Substitutions in a nanobody against a dinitrogenase iron-molybdenum cofactor biosynthesis domain-containing protein

Target, a dinitrogenase iron-molybdenum cofactor biosynthesis domain-containing protein from Bacteroidota: MKRAISALNCQIDEIIAPLFYKCRMFCIHDSELGRANYYENPYFKKSEGYEEDLVDWIVTHGVEEAYSMRFRPKVRALLEAANIKVVELPDQDRSVEEVIESFES

Starting nanobody, numbered sequentially along the chain: EVQLVESGGGLVQAGGSLRLSCVASGISIRNRFMAWYRQPPGNERDWVATIAPGGTVYADSVKGRFTVSRDNAKNTLYLQMNSLEPEDTATYYCWDVRSRIWGQGTLVTVSS

In silico complex, binder last:
């Protein structure tokens, strides 16, 4: 199972990015391989109106679940319409590593 | 080359229904992100709906009245419009997200 986490940078001990769509990076964790890979968000510096492009990009990486503190309503709806589970995390500072550890409970 | 051709527009009375078609070539529409937009006379294009692999997302102004579907065998995207209002008057465009290609549009006029 591949899970996407909104990220500020490629440091696993850094706190997650608060917004899924407008985040600099995504961490995609593959639970079958036990590995996390970081990807630059190709739409981070784009103007508004790339919600569908982003969700299509997420789908092409084989992501099944999306994790962040906040999701814009349209982004959430598009992810769900693409059969991606949206997991809204509490508004508290958690590192990418802490979120990944919760997958292995 | 990707090409989208819309059809089915016309004049309809308020409260009526109309079905628009978008025939695609150069791509398969199966499991693809595609959208309907509309441009009211003298205004900017407005998002209407986006179809994704598992469902469709609608703008609030059309939710419950409009339905998007696709026929993979005919490679055609549909927009079923019910309970039409004069505010729905616009040129309707089909849009392919990945290629960023627009169709030429089809005009819908809703009279009161």
């Amino acid at each position: 199972m591949k899970r996407a986490i909104s990220a500020l940078n490629c440091q696993i001990d850094e706190i997650i990015a608060p917004l899924f769509y407008k985040c600099r990076m995504f961490c995609i964790h593959d639970s079958e391989l036990g590995r996390a890979n970081y990807y630059e968000n190709p739409y981070f510096k784009k103007s508004e109106g790339y919600e569908e492009d982003l969700v299509d990009w997420i789908v092409t990486h084989g992501v099944e679940e999306a994790y962040s503190m906040r999701f814009r309503p349209k982004v959430r709806a598009l992810l769900e319409a693409a059969n991606i589970k949206v997991v809204e995390l509490p508004d508290q500072d958690r590192s990418v590593e802490e979120v990944i550890e919760s997958f292995e409970s | 080359e990707v090409q989208l051709v819309e059809s089915g527009g016309g004049l309809v009375q308020a409260g009526g229904s109309l079905r628009l078609s978008c025939v695609a070539s150069g791509i398969s529409i199966r499991n693809r992100f595609m959208a309907w937009y509309r441009q009211p006379p003298g205004n900017e294009r407005d998002w209407v709906a986006t179809i994704a692999p598992g469902g469709t997302v609608y703008a609030d102004s059309v939710k419950g009245r409009f339905t998007v579907s696709r026929d993979n065998a005919k490679n055609t995207l549909y927009l079923q419009m019910n309970s039409l209002e004069p505010e729905d008057t616009a040129t309707y465009y089909c849009w392919d997200v990945r290629s960023r290609i627009w169709g030429q549009g089809t005009l819908v006029t809703v009279s009161s």

All structures here are modeled, and every effect on binding is a prediction drawn from them, not a measurement.

1. The binder's Ser28 to Ile in CDR1 and Ser99 to Asn in CDR3 give a mutant predicted to bind more tightly than the start. Neither position holds a steady target contact before or after, so any effect is probably indirect. Elsewhere, framework Tyr37 gains a hydrogen bond to target Glu52, and binder Arg100 comes to rest against target Tyr50. Both substitutions carry forward into the running best.

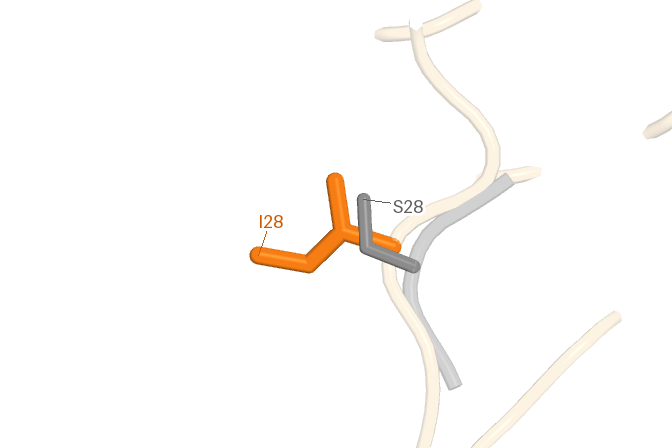
Ser28 to Ile, with no target residue near enough to draw; close-ups show the old side chain in gray, the new in orange and target residues in blue. Each close-up shows one of several predicted models, with close polar atoms joined by dashes; the text follows the consensus of the predictions, so the two can differ.

2. Phe33 to His in CDR1 makes the binder far less likely to bind than the running best, by the model. The phenyl ring lies against target Val55, Asp56, Val59 and Ala82, whereas the mutant cannot be placed reliably on the target. That patch is mostly nonpolar and probably suits a polar imidazole poorly. Phe33 stays.

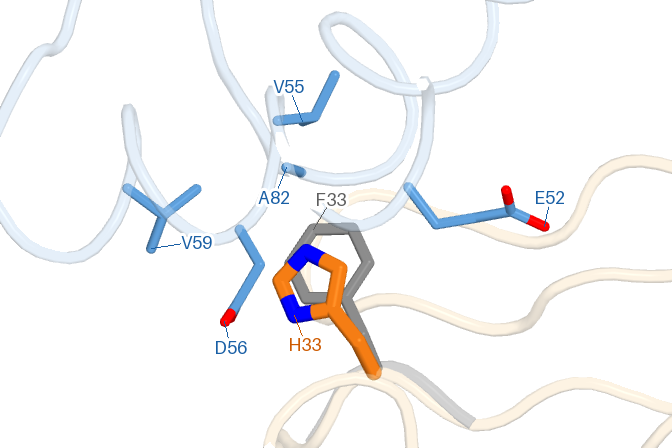
Phe33 to His, overlaid on the earlier pose, with target Glu52, Val55, Asp56, Val59 and Ala82.

3. With Arg98 to Leu in CDR3, predicted binding is weaker. The arginine forms a salt bridge with target Asp56, which the leucine only grazes. A shorter, uncharged side chain cannot pair with the carboxylate, and that likely accounts for the loss. The running best keeps Arg98.

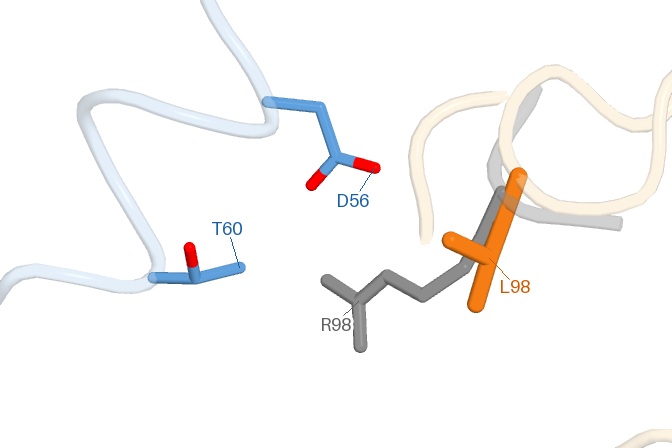
Arg98 to Leu, with target Asp56 and Thr60.

4. Phe33 to Val in CDR1, together with Pro53 to Gly in CDR2, is predicted to boost binding. Of the phenylalanine's four target neighbors, valine retains only Asp56. Proline leans on target Ala82, while glycine just brushes Ala81, Ala82 and Asn83. Binder Val97 picks up target Asp56, and binder Arg100 leaves target Tyr50. A smaller side chain or a freer loop may let the binder settle better, but the two effects cannot be separated. This mutant becomes the running best.

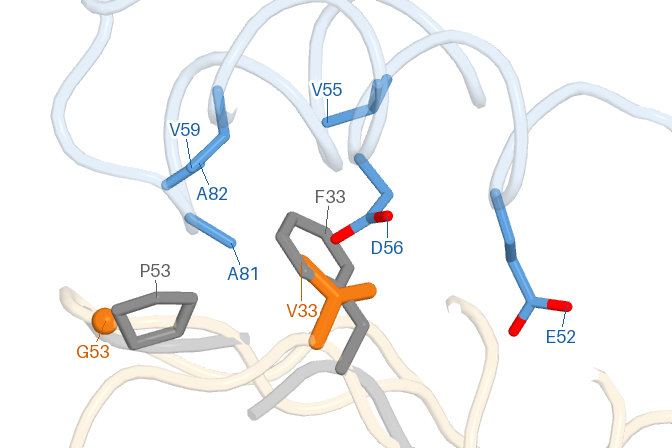
Phe33 to Val and Pro53 to Gly, with target Glu52, Val55, Asp56, Val59, Ala81 and Ala82.

5. Val33 to Leu in CDR1 is predicted to bind more tightly than the running best. Valine touches target Asp56 alone, and leucine keeps that contact while reaching target Val55. The extra carbon plausibly restores hydrophobic packing against the helix without the bulk of a ring. Leu33 joins the running best.

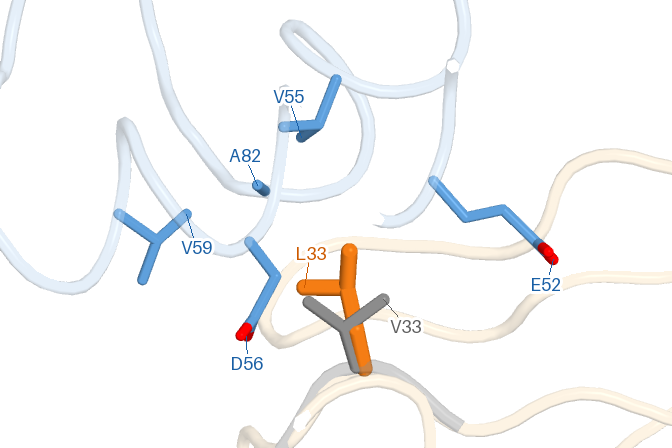
Val33 to Leu, with target Glu52, Val55, Asp56, Val59 and Ala82.

6. Val97 to Pro in CDR3 is predicted to diminish binding. Valine sits against target Glu52 and Asp56; proline keeps Glu52 but trades Asp56 for Asp53, and binder Leu33 gains contact with target Glu52. Proline restricts the backbone and lacks an amide hydrogen, so it may distort the loop beside the binder's salt-bridging Arg98. Val97 is retained.

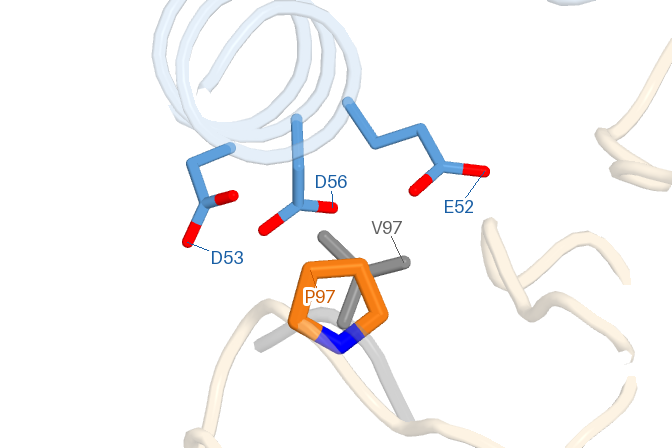
Val97 to Pro, with target Glu52, Asp53 and Asp56.

7. Thr50 to Trp and Ala52 to Val, both in CDR2, leave the binder much less likely to bind, by the model. In the running best, Thr50 hydrogen-bonds to target Glu52 and packs against it and Leu78, while binder Ala52 nestles against target Ala81 and Ala82. No dependable bound arrangement emerges for the mutant. The lost hydroxyl or the added bulk at either site could be responsible. Neither substitution is kept.

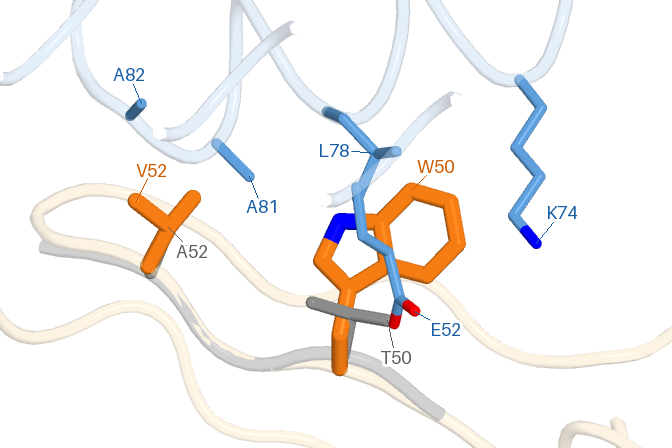
Thr50 to Trp and Ala52 to Val, overlaid on the earlier pose, with target Glu52, Lys74, Leu78, Ala81 and Ala82.

8. For Arg32 to Tyr in CDR1 with Val97 to Gly in CDR3, predicted binding is much weaker. Arg32 has no lasting target contact, whereas Val97 rests on target Glu52 and Asp56. The mutant's placement is uncertain. Glycine removes that packing and may loosen CDR3, although the tyrosine could also contribute. Both are dropped.

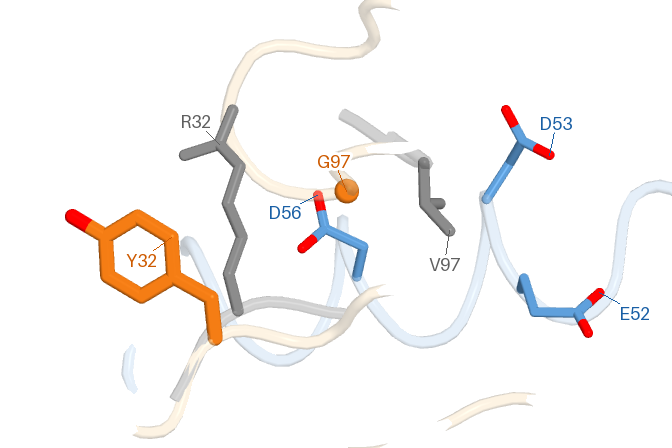
Val97 to Gly and Arg32 to Tyr, with target Glu52, Asp53 and Asp56.

9. Gly55 to Ala in CDR2 is predicted to diminish binding sharply. The backbones of binder Gly54 and Gly55 each hydrogen-bond to the backbone of target Ala81. The alanine still touches Ala81, but both bonds disappear, and binder Arg98 loses its packing on target Asp56. This turn probably depends on a backbone shape or a close approach that glycine permits and even a methyl group disturbs. Gly55 stays.

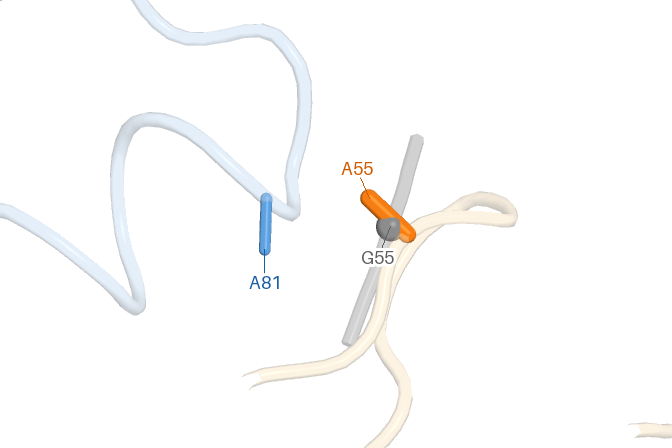
Gly55 to Ala, with target Ala81.

10. With Ala52 to Val alone in CDR2, the binder is predicted to bind far more weakly. Valine meets target Ala81 and Ala82, just as alanine does, but the surrounding contacts shift. Binder Gly54 loses its backbone bond to target Ala81, Leu33 moves from target Val55 to Glu52, and Arg98 no longer packs on target Asp56. The two extra methyl groups seem to wedge a close-fitting loop out of position. Alanine is retained.

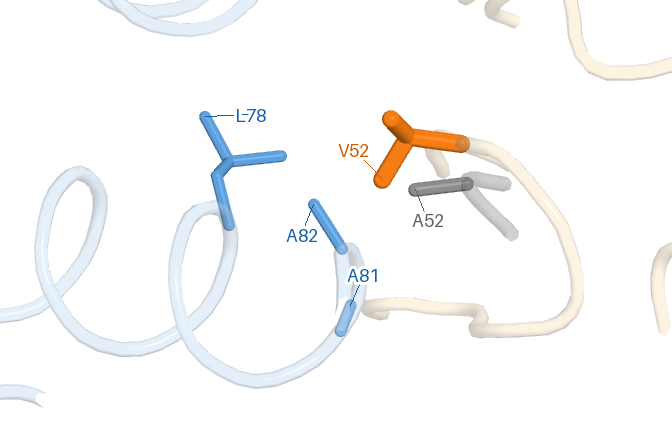
Ala52 to Val, with target Leu78, Ala81 and Ala82.

11. Ala52 to Phe plus Gly53 to Asp in CDR2 makes binding far less likely, by the model. The original pair lies at the end of a target helix, Ala52 against Ala81 and Ala82, and Gly53 skimming those two and Asn83. The mutant has no trustworthy docked structure. Since valine already seems too large at binder position 52, a phenyl ring probably is too; the aspartate's share is unknown. The running best is unchanged.

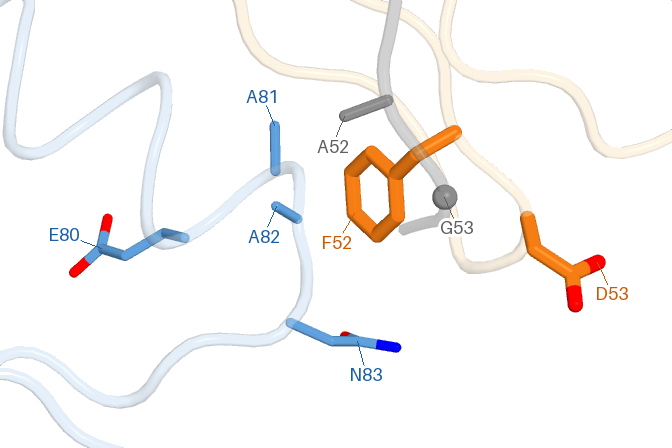
Ala52 to Phe and Gly53 to Asp, with target Glu80, Ala81, Ala82 and Asn83.

12. Thr50 to Ile in CDR2 gives much weaker predicted binding. Threonine offers a hydrogen bond to target Glu52 as well as packing on Leu78, and with isoleucine the model finds no convincing complex. Isoleucine keeps the branched shape but puts an ethyl group in place of the hydroxyl, which may both crowd the carboxylate and deprive it of a partner. Thr50 stays.

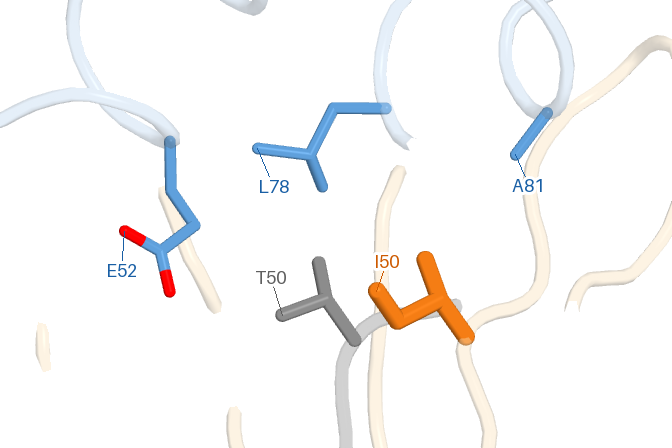
Thr50 to Ile, with target Glu52, Leu78 and Ala81.

13. Combining Thr50 to Ile in CDR2 with Arg100 to Met in CDR3 is predicted to diminish binding greatly. The mutant, whose position on the target is unresolved, lacks both the hydroxyl that bonds to target Glu52 and the charge that pairs with target Asp53. Isoleucine alone already causes a large drop, so this says little about the value of Arg100. Neither substitution carries forward.

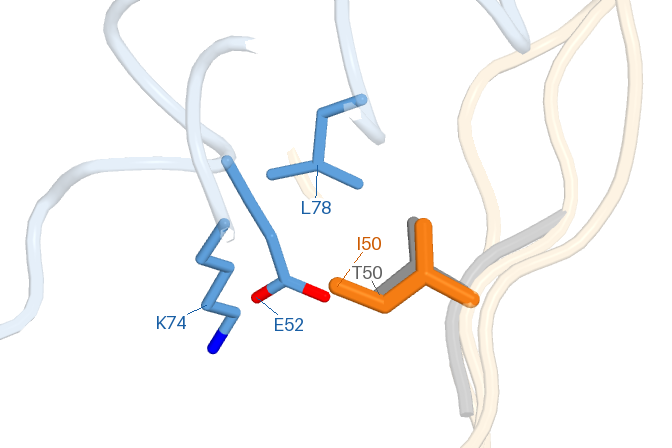
Thr50 to Ile, overlaid on the earlier pose, with target Glu52, Lys74 and Leu78.

14. Ile28 to Thr in CDR1 leaves predicted binding about the same. Neither side chain makes a steady contact with the target, which fits a position indifferent to this swap of a nonpolar group for a polar one. The running best keeps Ile28.

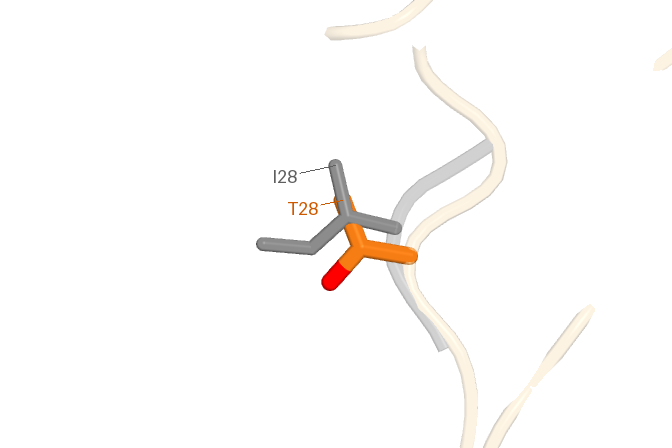
Ile28 to Thr, with no target residue close enough to draw.

15. The Val97 to Leu mutant, changed in CDR3, is predicted to bind much more weakly. Leucine holds on to target Glu52 but gives up valine's contact with Asp56, and neighboring binder Arg98 also stops packing on Asp56. Taken with the proline and glycine mutants, this suggests that valine's compact, branched shape helps seat CDR3 against the acidic helix. Val97 remains.

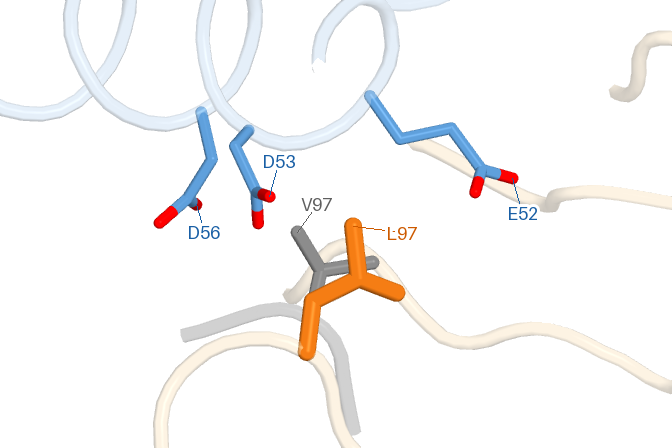
Val97 to Leu, with target Glu52, Asp53 and Asp56.

16. With Gly55 to Met in CDR2 and Arg98 to His in CDR3, the binder is far less likely to bind, by the model. Gly55 supplies a backbone bond to target Ala81, and Arg98 lies along target Asp56 and Thr60 while forming its salt bridge to Asp56. The mutant finds no reliable position. Methionine may disrupt the turn as alanine seems to, and histidine is short and mostly uncharged, so either could be at fault. Both are discarded.

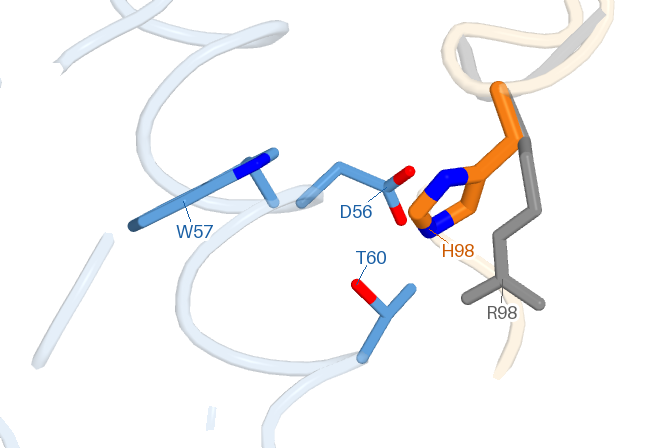
Arg98 to His, overlaid on the earlier pose, with target Asp56, Trp57 and Thr60.

17. Leu33 to Lys in CDR1 and Gly53 to Lys in CDR2 together make predicted binding much weaker. Leu33 rests on target Val55 and Asp56, Gly53 lightly touches target Ala81, Ala82 and Asn83, and the mutant cannot be docked with confidence. Although acidic target residues are nearby, these substitutions may push charges against largely nonpolar surface. Their separate costs are unknown, and neither is kept.

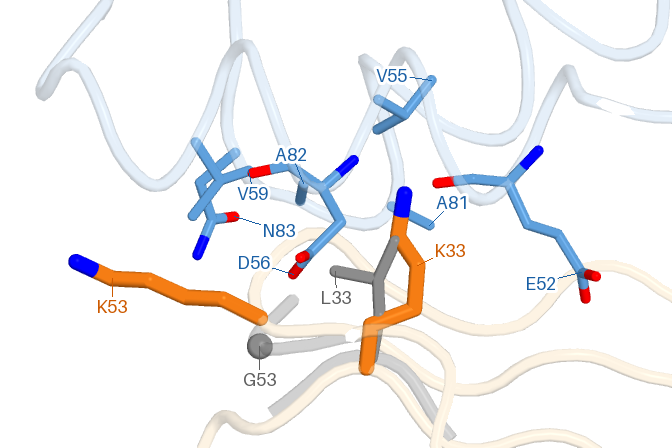
Leu33 to Lys and Gly53 to Lys, overlaid on the earlier pose, with target Glu52, Val55, Asp56, Val59, Ala81, Ala82 and Asn83.

18. Thr50 to Asn with Gly54 to Ser, both in CDR2, is predicted to bind far more weakly. Thr50 hydrogen-bonds to target Glu52 and Gly54 to the backbone of target Ala81, but the mutant's bound structure is too uncertain to show whether either bond survives. Asparagine can donate a hydrogen bond, though with different geometry, and serine may strain the glycine-rich turn. The running best stands.

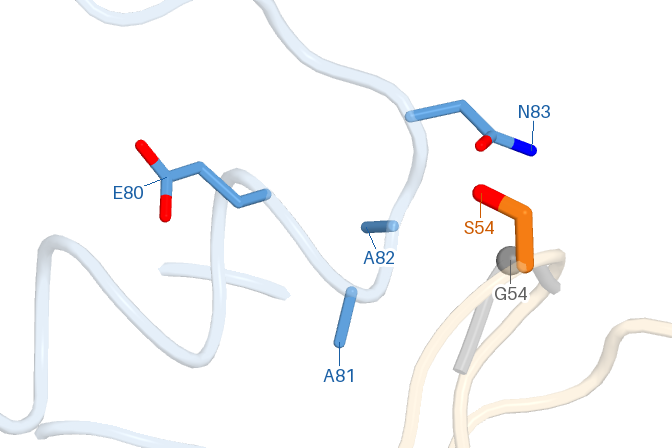
Gly54 to Ser, overlaid on the earlier pose, with target Glu80, Ala81, Ala82 and Asn83.

19. Thr50 to Tyr with Ala52 to Val in CDR2 is predicted to diminish binding steeply. Tyrosine keeps threonine's contacts with target Glu52 and Leu78 and adds packing and a hydrogen bond to Lys74. Valine adds target Leu78 to alanine's Ala81 and Ala82. Binder Leu33 leaves target Val55, gaining Glu52, Leu78 and a backbone hydrogen bond to Asp56. However, framework Tyr37 and Trp47 both lose their hydrogen bonds to target Glu52, and the new contacts apparently do not compensate. Valine alone is already very costly, so the tyrosine's own effect is unclear. Neither is adopted.

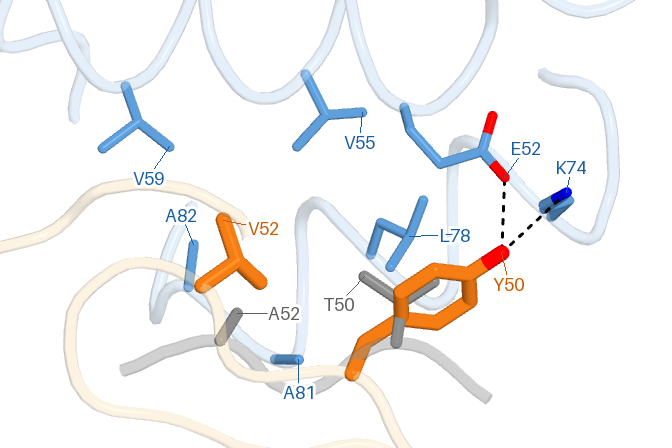
Thr50 to Tyr and Ala52 to Val, with target Glu52, Val55, Val59, Lys74, Leu78, Ala81 and Ala82.

The best design overall is mutant 5, which differs from the start by Ser28 to Ile, Phe33 to Leu, Pro53 to Gly and Ser99 to Asn. Its interface is modeled with confidence, and it is predicted to bind far more tightly than the starting nanobody.

Final nanobody: EVQLVESGGGLVQAGGSLRLSCVASGIIIRNRLMAWYRQPPGNERDWVATIAGGGTVYADSVKGRFTVSRDNAKNTLYLQMNSLEPEDTATYYCWDVRNRIWGQGTLVTVSS

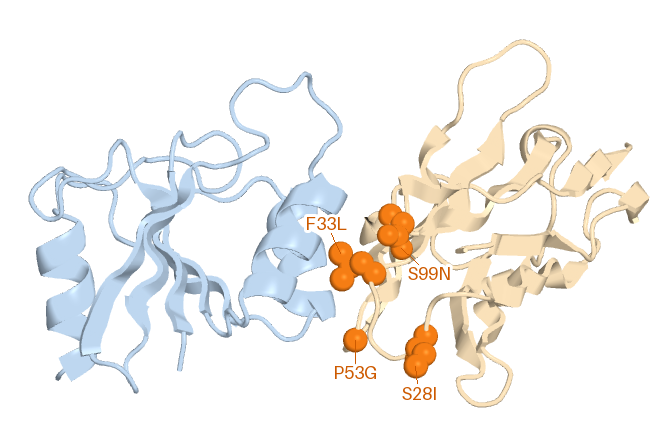
The whole final complex, with the target in pale blue, the binder in pale orange and the side chains that differ from the start as orange spheres.

The predictions favor a binder that meets two helical stretches of this target with different chemistry. On the acidic stretch, target Glu52 takes hydrogen bonds from binder Tyr37, Trp47 and Thr50, while target Asp56 and Asp53 pair with binder Arg98 and Arg100. Single substitutions support a small hydroxyl-bearing residue at binder position 50 and a long, positive one at 98; the roles of Tyr37, Trp47 and Arg100 rest on modeled contacts alone. Beside these, the model prefers a compact valine at binder position 97 and a medium-sized hydrophobic leucine at 33, reaching target Val55.

On the other stretch, binder Trp47 lies against target Lys74, and binder Val57 against target Ala77 and Leu78. Where that helix ends, the predictions favor very small CDR2 residues: Ala52 fitted to target Ala81 and Ala82, followed by glycines, with Gly54 and Gly55 bonding to the backbone of target Ala81. They disfavor added bulk at binder positions 52 and 55, polar side chains at 33, proline or leucine at 97, and nonpolar replacements for Thr50 or Arg98. Extra contacts do not appear to pay when they displace the hydrogen bonds around target Glu52 and Ala81.